# Side-chain replacements in a minibinder against SufT

The binder covered a patch of strands and loops on SufT, a putative bacterial Fe-S cluster assembly protein. This surface offered an exposed strand edge for backbone pairing, with nonpolar side chains beside it and acidic residues around the rim.

Target sequence: MMQSNEPVIFERDCEAALIPAGDTGIIPQGAEGMITQALGGSYTVYIQGNLFRVDGKDADAIGKDPEPAPELPENATPEEVEQLVWDQMRRCFDPEIPINVVELGLVYRCDVSLRDDGTRSVEIDMTLTAPGCGMGDILAYDVREKVKQIPTIEDVSVEIVFDPPWSFEMMSEAAKLQTGMM

Starting sequence of the 64-residue binder: PPPPPSLAGYFVFVRESAPRRELRFRLSRLGSDREYTKTYRADADRATVWRLMRRALEEALRRQ

Predicted starting complex, target first:
Amino acid sequence: MMQSNEPVIFERDCEAALIPAGDTGIIPQGAEGMITQALGGSYTVYIQGNLFRVDGKDADAIGKDPEPAPELPENATPEEVEQLVWDQMRRCFDPEIPINVVELGLVYRCDVSLRDDGTRSVEIDMTLTAPGCGMGDILAYDVREKVKQIPTIEDVSVEIVFDPPWSFEMMSEAAKLQTGMM
Amino acid sequence: PPPPPSLAGYFVFVRESAPRRELRFRLSRLGSDREYTKTYRADADRATVWRLMRRALEEALRRQ
């Protein structure tokens, strides 16, 4: 966890999501807030009793360098596109255990489909380490936003599921070592 | 021309409604329960929809 208590003023209108419910909307230019967390290139901003997620693509709205969109080679194979999807999910973190959702074993299904018009859709089923925490909707927002930044991906569906229940055995070996659960 | 009214202190909720493909906007003043709601069809590009919504919000502020 990073100590962050940085005041900001929004330099333009900025897309954001309300934490924890994931309701999306716009924070208008001129809003005053405080950055309380920076993780995976995205930010949590406190404004007058509310917490908002600002995706890294919009970091310029709060005076930070914006996260560039992932690059997709002109003749990318389906495997290369799928790898980019997994890479973007690695930038999303469980609210209880600060390890990315892929290393925690939270992603149960990820299907990438090519449409007739050359665009792609992605369907993701994922879970939480703590199913009662109320943070599923904002996590789904984070995953959807990161994956949508991949060129040609137009639709991303993220469903939070609880069957099977998550367990520590689903974590990667690297994640088990990182948490000291060895 | 005079600058537009400030929207600082507000959050504009945006929800896309399936199956009708409608965008619903809700102006919410942080720290109060005051709301405006407007609905637009989702077939317009997002910049156009946001511009219309900003115009509506600025009008609401002038009425205070």

At the outset, the binder's first strand formed backbone hydrogen bonds from Val12 to target Ile26 and from Val14 to target Thr24, while its helix reached target Asp13 through Trp50 and Arg54. All structures and effects on binding described here were computed rather than measured. Each round introduced replacements into the working design, the best binder up to that point.

## The first strand and its neighbours

Round 1 examined Ala8Val with Leu30Tyr, and predicted binding was diminished. These binder loop residues had rested against target Gly30 and Ile47, respectively. The larger side chains may have crowded those sites, but the variant could not be placed reliably on the target.

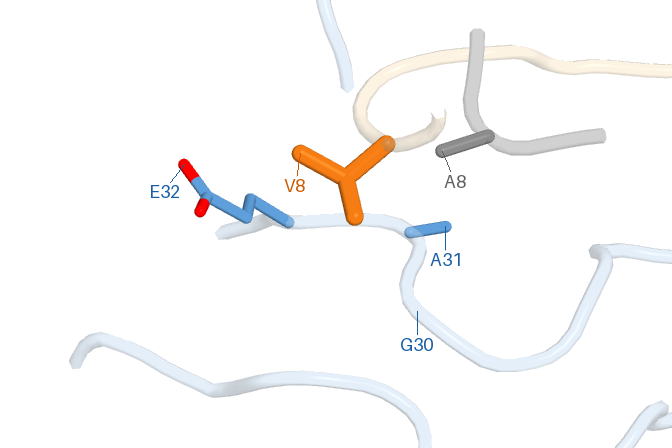
Ala8Val near target Gly30, Ala31 and Glu32, with the old side chain in gray, the new one in orange and target residues in blue. Each close-up shows one of several predicted models, with close polar atoms joined by dashes; only those that persist from model to model count as bonds in the text.

Once Leu7Asp, Tyr10Glu, Val12Leu and Arg46His were made in round 2, the binder was expected to grip more loosely than the working design. Binder Leu7 had lain against target Pro28, and Tyr10 had grazed target Ile26 and Pro28. No dependable complex emerged, possibly because two carboxylates suited this nonpolar stretch poorly.

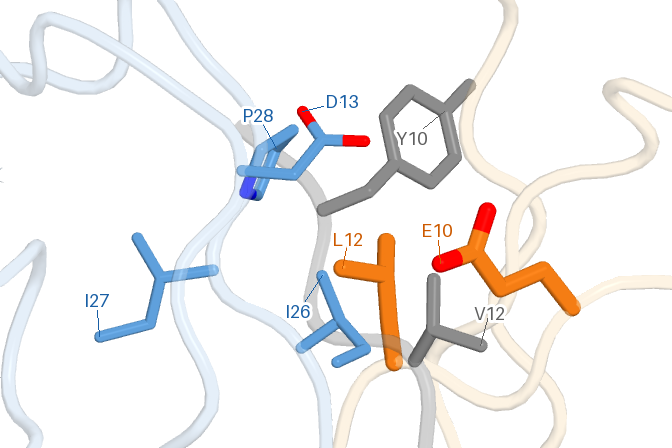
Val12Leu and Tyr10Glu beside target Asp13, Ile26, Ile27 and Pro28.

In round 3, Phe11Ile appeared to leave computed affinity lower. The binder's ring had contacted target Ala16, Phe52 and the stretch from Thr24 to Ile27, whereas the isoleucine variant had no well-defined position. Nonpolar character alone was apparently insufficient here.

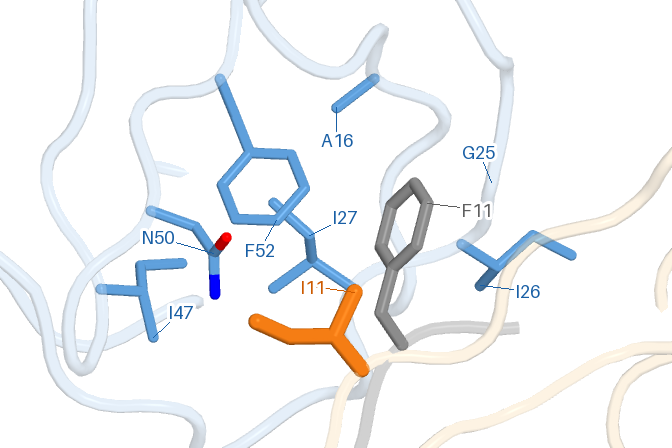
Phe11Ile among target Ala16, Ile27, Ile47 and Phe52.

According to the prediction, the Gly9Ser and Val12Arg variant of round 4 bound worse than the working design. Binder Gly9 had only brushed target Gln48, and Val12 had paired with target Ile26. The new arrangement was uncertain, although lost loop flexibility or a long, charged side chain beside that isoleucine could have contributed.

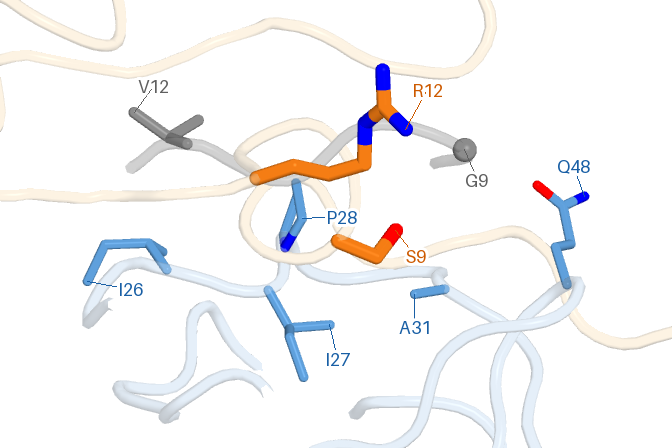
Val12Arg and Gly9Ser overlaid on the earlier pose, with target Ile26, Pro28 and Gln48.

With the working design as the baseline, Phe11His, Phe13Ile, Leu30Ala and Arg46Gln lowered predicted affinity in round 5. Binder Phe11 had sat against target Ile27 and Phe52, Phe13 against target Leu18 and Asp23, and Leu30 against target Ile47. The set plausibly removed too much nonpolar surface, but no trustworthy model showed the new contacts.

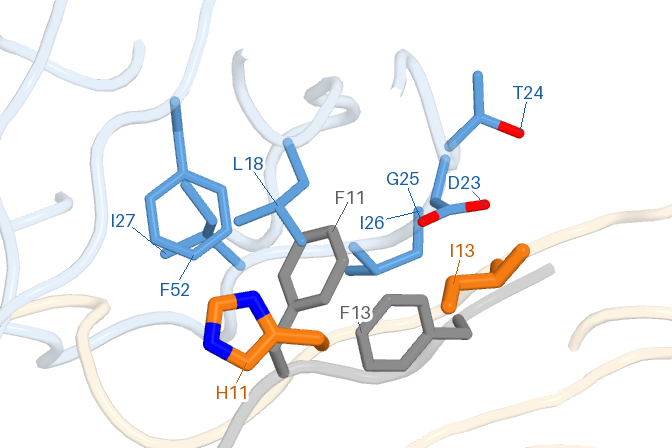
Phe11His and Phe13Ile overlaid on the earlier pose, with target Leu18, Asp23, Ile27 and Phe52.

Round 6 tested Leu7Gln with Val12Gly, and modelled binding was reduced. Glutamine made the binder's contact with target Pro28 more polar, and glycine, a poor strand former, may have loosened the pairing with target Ile26. The binding mode remained unresolved.

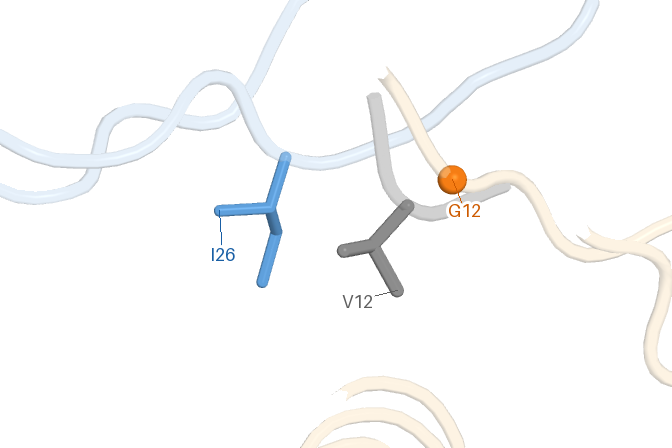
Val12Gly opposite target Ile26.

With Phe11Leu in place in round 7, the binder was predicted to grip far more tightly than the working design, and the replacement was kept. The pose shifted: Leu11 retained contact with target Ile27 and Phe52 and reached target Pro28, while binder Phe13 spread over much of the surface that Phe11 had covered, including target Ala16. Binder Leu7 gained contact with target Asp13 and Ile26, although the helix lost its Trp50 packing and Arg54 salt bridge at target Asp13. Since isoleucine had fared worse, shape probably mattered: leucine branches farther from the backbone.

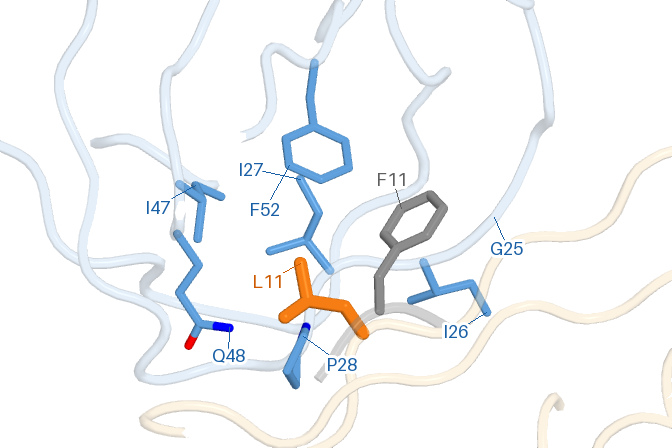
Phe11Leu among target Ile27, Pro28, Ile47 and Phe52.

## The flanking loops

In round 8, Val12Phe, Ser28Arg, Leu30Met and Arg34Ser seemed to leave predicted affinity far below that of the Leu11 working design. Binder Leu30 had by then settled against target Pro28 and Ala31, and Ser28 lay at the edge of target Gln48. Longer or bulkier side chains may have disturbed this fit, though no reliable pose was available to show it.

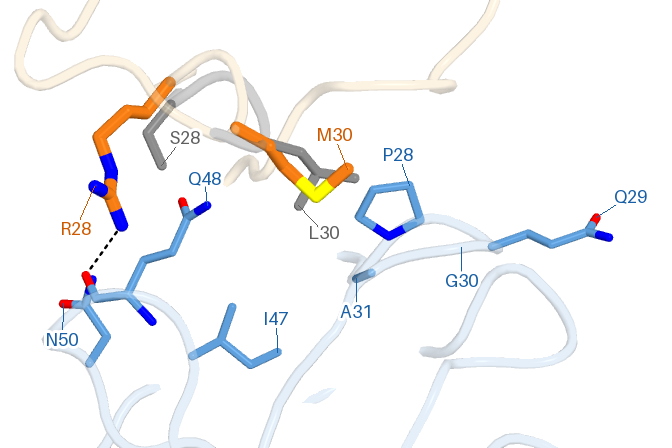
Leu30Met and Ser28Arg near target Pro28, Ala31, Gln48 and Asn50.

By the prediction, the Ser6Lys variant of round 9 bound far worse than the working design. Binder Ser6 had made no lasting contact with the target, and the variant's placement was uncertain, so the contacts did not explain the loss.

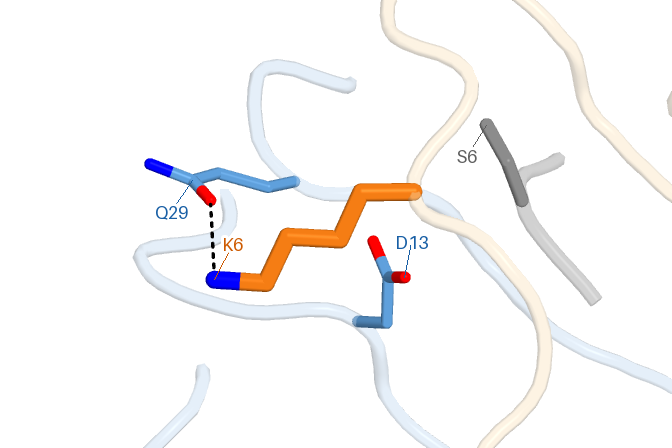
Ser6Lys with target Asp13 and Gln29.

Relative to the working design, Leu7Ala sharply lowered computed affinity in round 10. The binder's leucine had touched target Asp13, Ile26 and Pro28, and without it no convincing complex formed. Its packing may have helped to anchor the loop in this sequence.

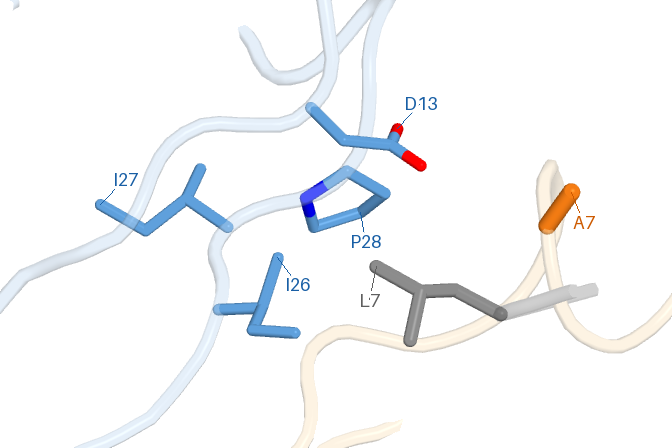
Leu7Ala overlaid on the earlier pose, beside target Asp13, Ile26 and Pro28.

Round 11 examined Leu7Phe with Val14Ile, and predicted binding was greatly diminished. Both replacements added bulk, one where binder Leu7 met target Ile26 and Pro28, the other where Val14 paired with target Thr24. Crowding was possible, but the variant's contacts could not be established.

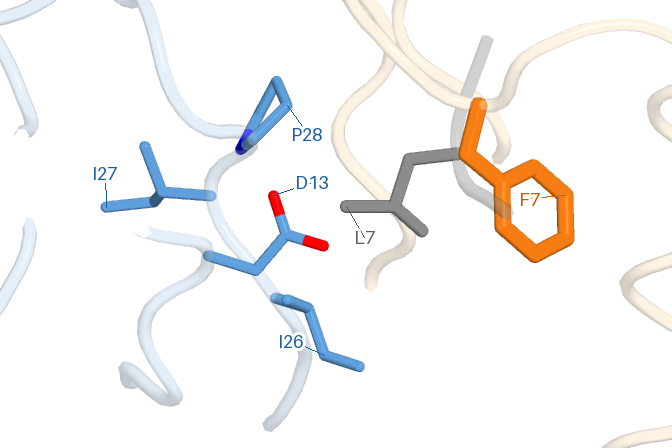
Leu7Phe overlaid on the earlier pose, beside target Asp13, Ile26 and Pro28.

## The binder's sheet and adjoining loops

Once Phe13Trp and Arg46Lys were made in round 12, the binder was expected to hold the target far more loosely than the working design. Binder Phe13 had covered target Ala16 to Leu18, Asp23 to Ile27, and Phe52, while Arg46 had scarcely reached target Glu15. A poor fit of the larger indole was therefore a plausible cause, although it was not tested alone and the pose was indeterminate.

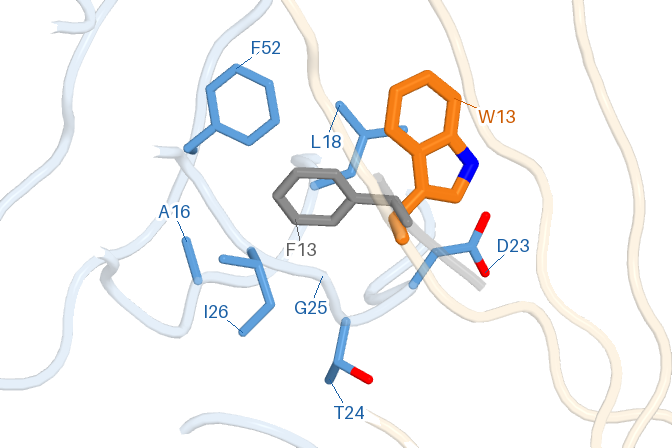
Phe13Trp among target Ala16, Leu18, Gly25 and Phe52.

In round 13, Asp33Pro appeared to leave modelled affinity much lower. This binder loop residue had no persistent partner on the target, and the variant lacked a reliable pose. Contacts offered no explanation, though proline may have distorted the loop.

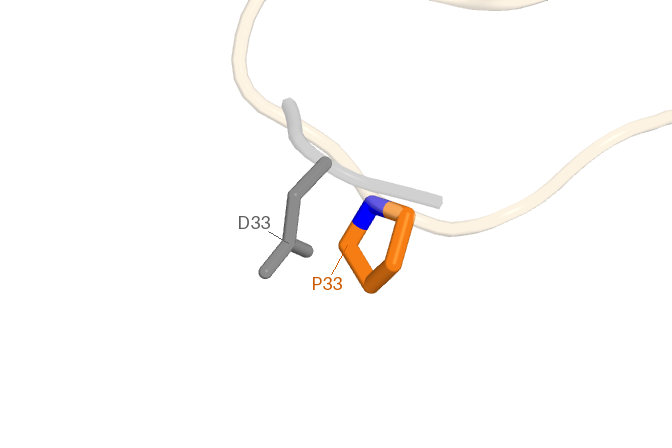
Asp33Pro, with no target residue close enough to be drawn.

According to the prediction, the round 14 variant with Tyr10Trp, Val12Ala, Ser28Gln and Thr39Val bound better than the working design, and all four replacements were carried forward. Binder Trp10 grazed target Ile26 and Pro28 as tyrosine had, Ala12 preserved the backbone pairing, Gln28 lightly touched target Asn50 as well as Gln48, and Val39 made no steady contact. Binder Pro4 gained packing against target Ile26, while Leu7 lost target Asp13 and Leu11 lost target Phe52. No single change clearly accounted for the gain.

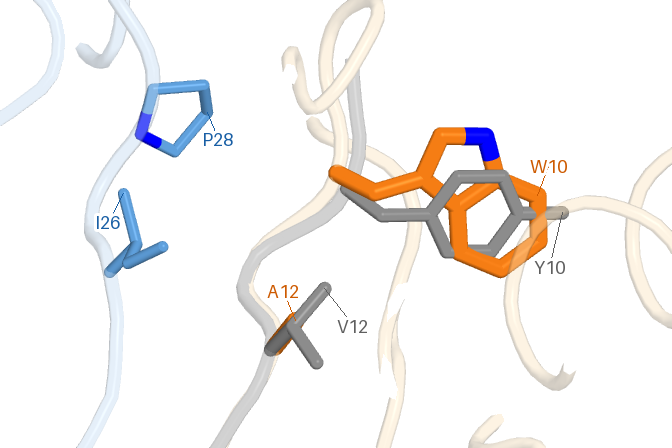
Val12Ala and Tyr10Trp beside target Ile26 and Pro28.

Against this new baseline, Leu7Ala with Ala18Pro greatly raised predicted affinity in round 15, and both entered the working design. Where binder Leu7 had rested only on target Ile26, Ala7 also met target Pro28 and formed a backbone hydrogen bond to target Asp13. Binder Leu11 gained target Ile47 and Gln48, although Arg26 lost a salt bridge to target Asp23. Binder position 18 made no steady contact before or after. The contrast with round 10 suggested that the effect of Ala7 depended on Pro18, the round 14 replacements or both.

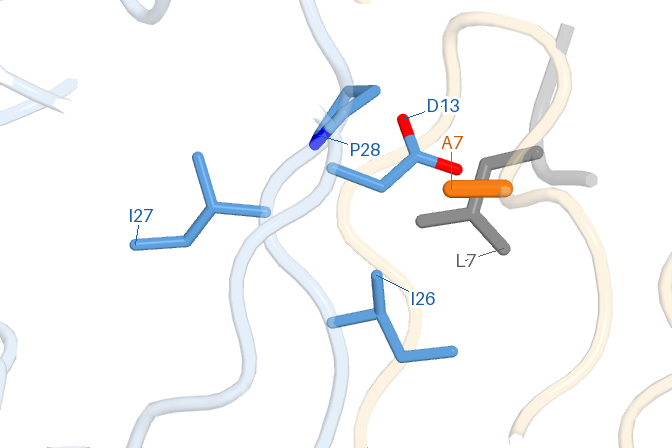
Leu7Ala beside target Asp13, Ile26, Ile27 and Pro28.

## The helix and the paired strands

Round 16 tested Trp10Tyr with Arg54Gly. Predicted binding was essentially unaffected, and the working design was retained. Either ring at binder position 10 only skimmed target Ile26 and Pro28, and neither residue at position 54 engaged the target, consistent with minor roles. Binder Arg26 regained its salt bridge to target Asp23, while Arg29 lost a backbone hydrogen bond to target Gln48.

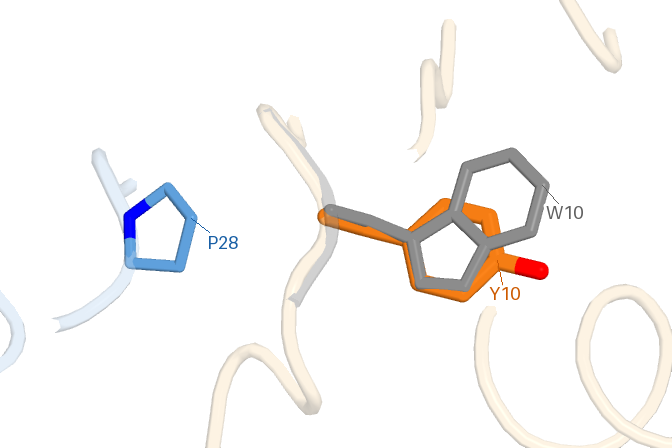
Trp10Tyr near target Pro28.

After Pro5Leu, Arg26Leu, Arg46Pro and Met53Leu were made in round 17, the expected grip was far looser than that of the working design. Binder Pro5 and Met53 had both lain against target Ile26, and Arg46 had formed a salt bridge with target Glu15. Proline removed that charge and may have disrupted the helix, but the effects could not be separated, and no credible complex was obtained.

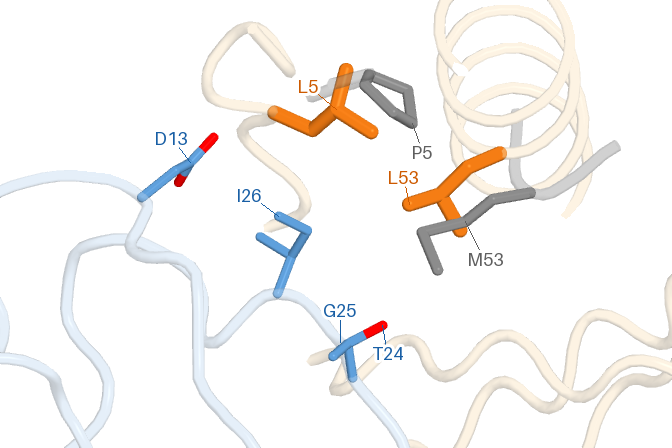
Pro5Leu and Met53Leu near target Asp13, Thr24, Gly25 and Ile26.

In round 18, Ala12Leu with Phe13Val seemed to leave computed affinity lower. Binder Leu12 kept the backbone bond to target Ile26 and added packing there, but Pro5 and Ala7 lost theirs. Val13 retained only target Asp23 and Phe52 from the ring's broad footprint. These losses probably outweighed new contacts elsewhere, such as a hydrogen bond from binder Arg26 to target Asn50.

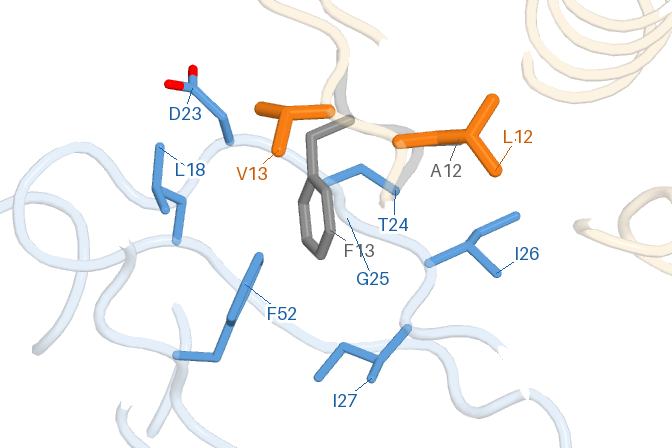
Phe13Val and Ala12Leu with target Asp23, Ile26, Ile27 and Phe52.

## The interface as a whole

The best design came from round 15 and was predicted to bind far better than the starting sequence, with a confidently modelled interface. It carried Leu7Ala, Tyr10Trp, Phe11Leu, Val12Ala, Ala18Pro, Ser28Gln and Thr39Val.

Final sequence: PPPPPSAAGWLAFVRESPPRRELRFRLQRLGSDREYTKVYRADADRATVWRLMRRALEEALRRQ

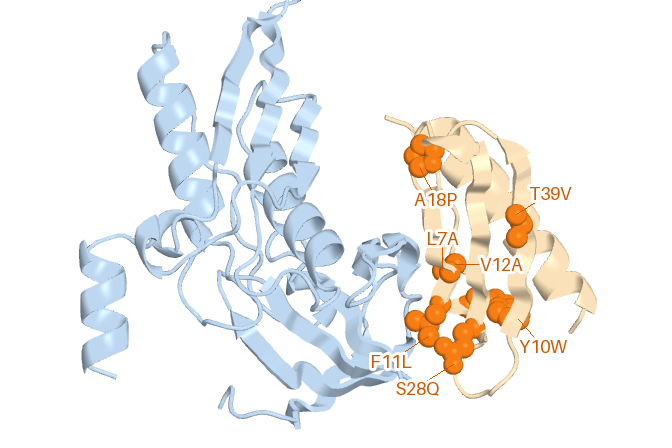
The final complex, with the target in pale blue, the binder in pale orange and side chains that differ from the start as orange spheres.

The predictions favored a binder strand paired through positions 12 and 14 with target Ile26 and Thr24, bearing two nonpolar anchors. Leucine at 11, the only gain traced to a single replacement, fitted against target Ile27, Pro28, Ile47 and Gln48, while phenylalanine at 13 spanned the surface around target Ala16, Gly25 and Phe52. In the final context, alanine suited positions 7 and 12, perhaps by leaving room for binder Pro4, Pro5, Trp50 and Met53 around target Ile26. At the rim, binder Leu30 covered target Pro28 and Ala31, Arg15 and Arg46 paired with target Asp23 and Glu15, and the segment from Gln28 to Ser32 hydrogen-bonded to target Gln48 and Asn50.

The predictions disfavored isoleucine at binder position 11, lysine at 6 and proline at 33, even though the last two positions had made no steady contact. On the weaker evidence of combined replacements, they also argued against resizing Phe13, replacing Leu30, placing polar residues at 7, and using glycine or bulky side chains at 12.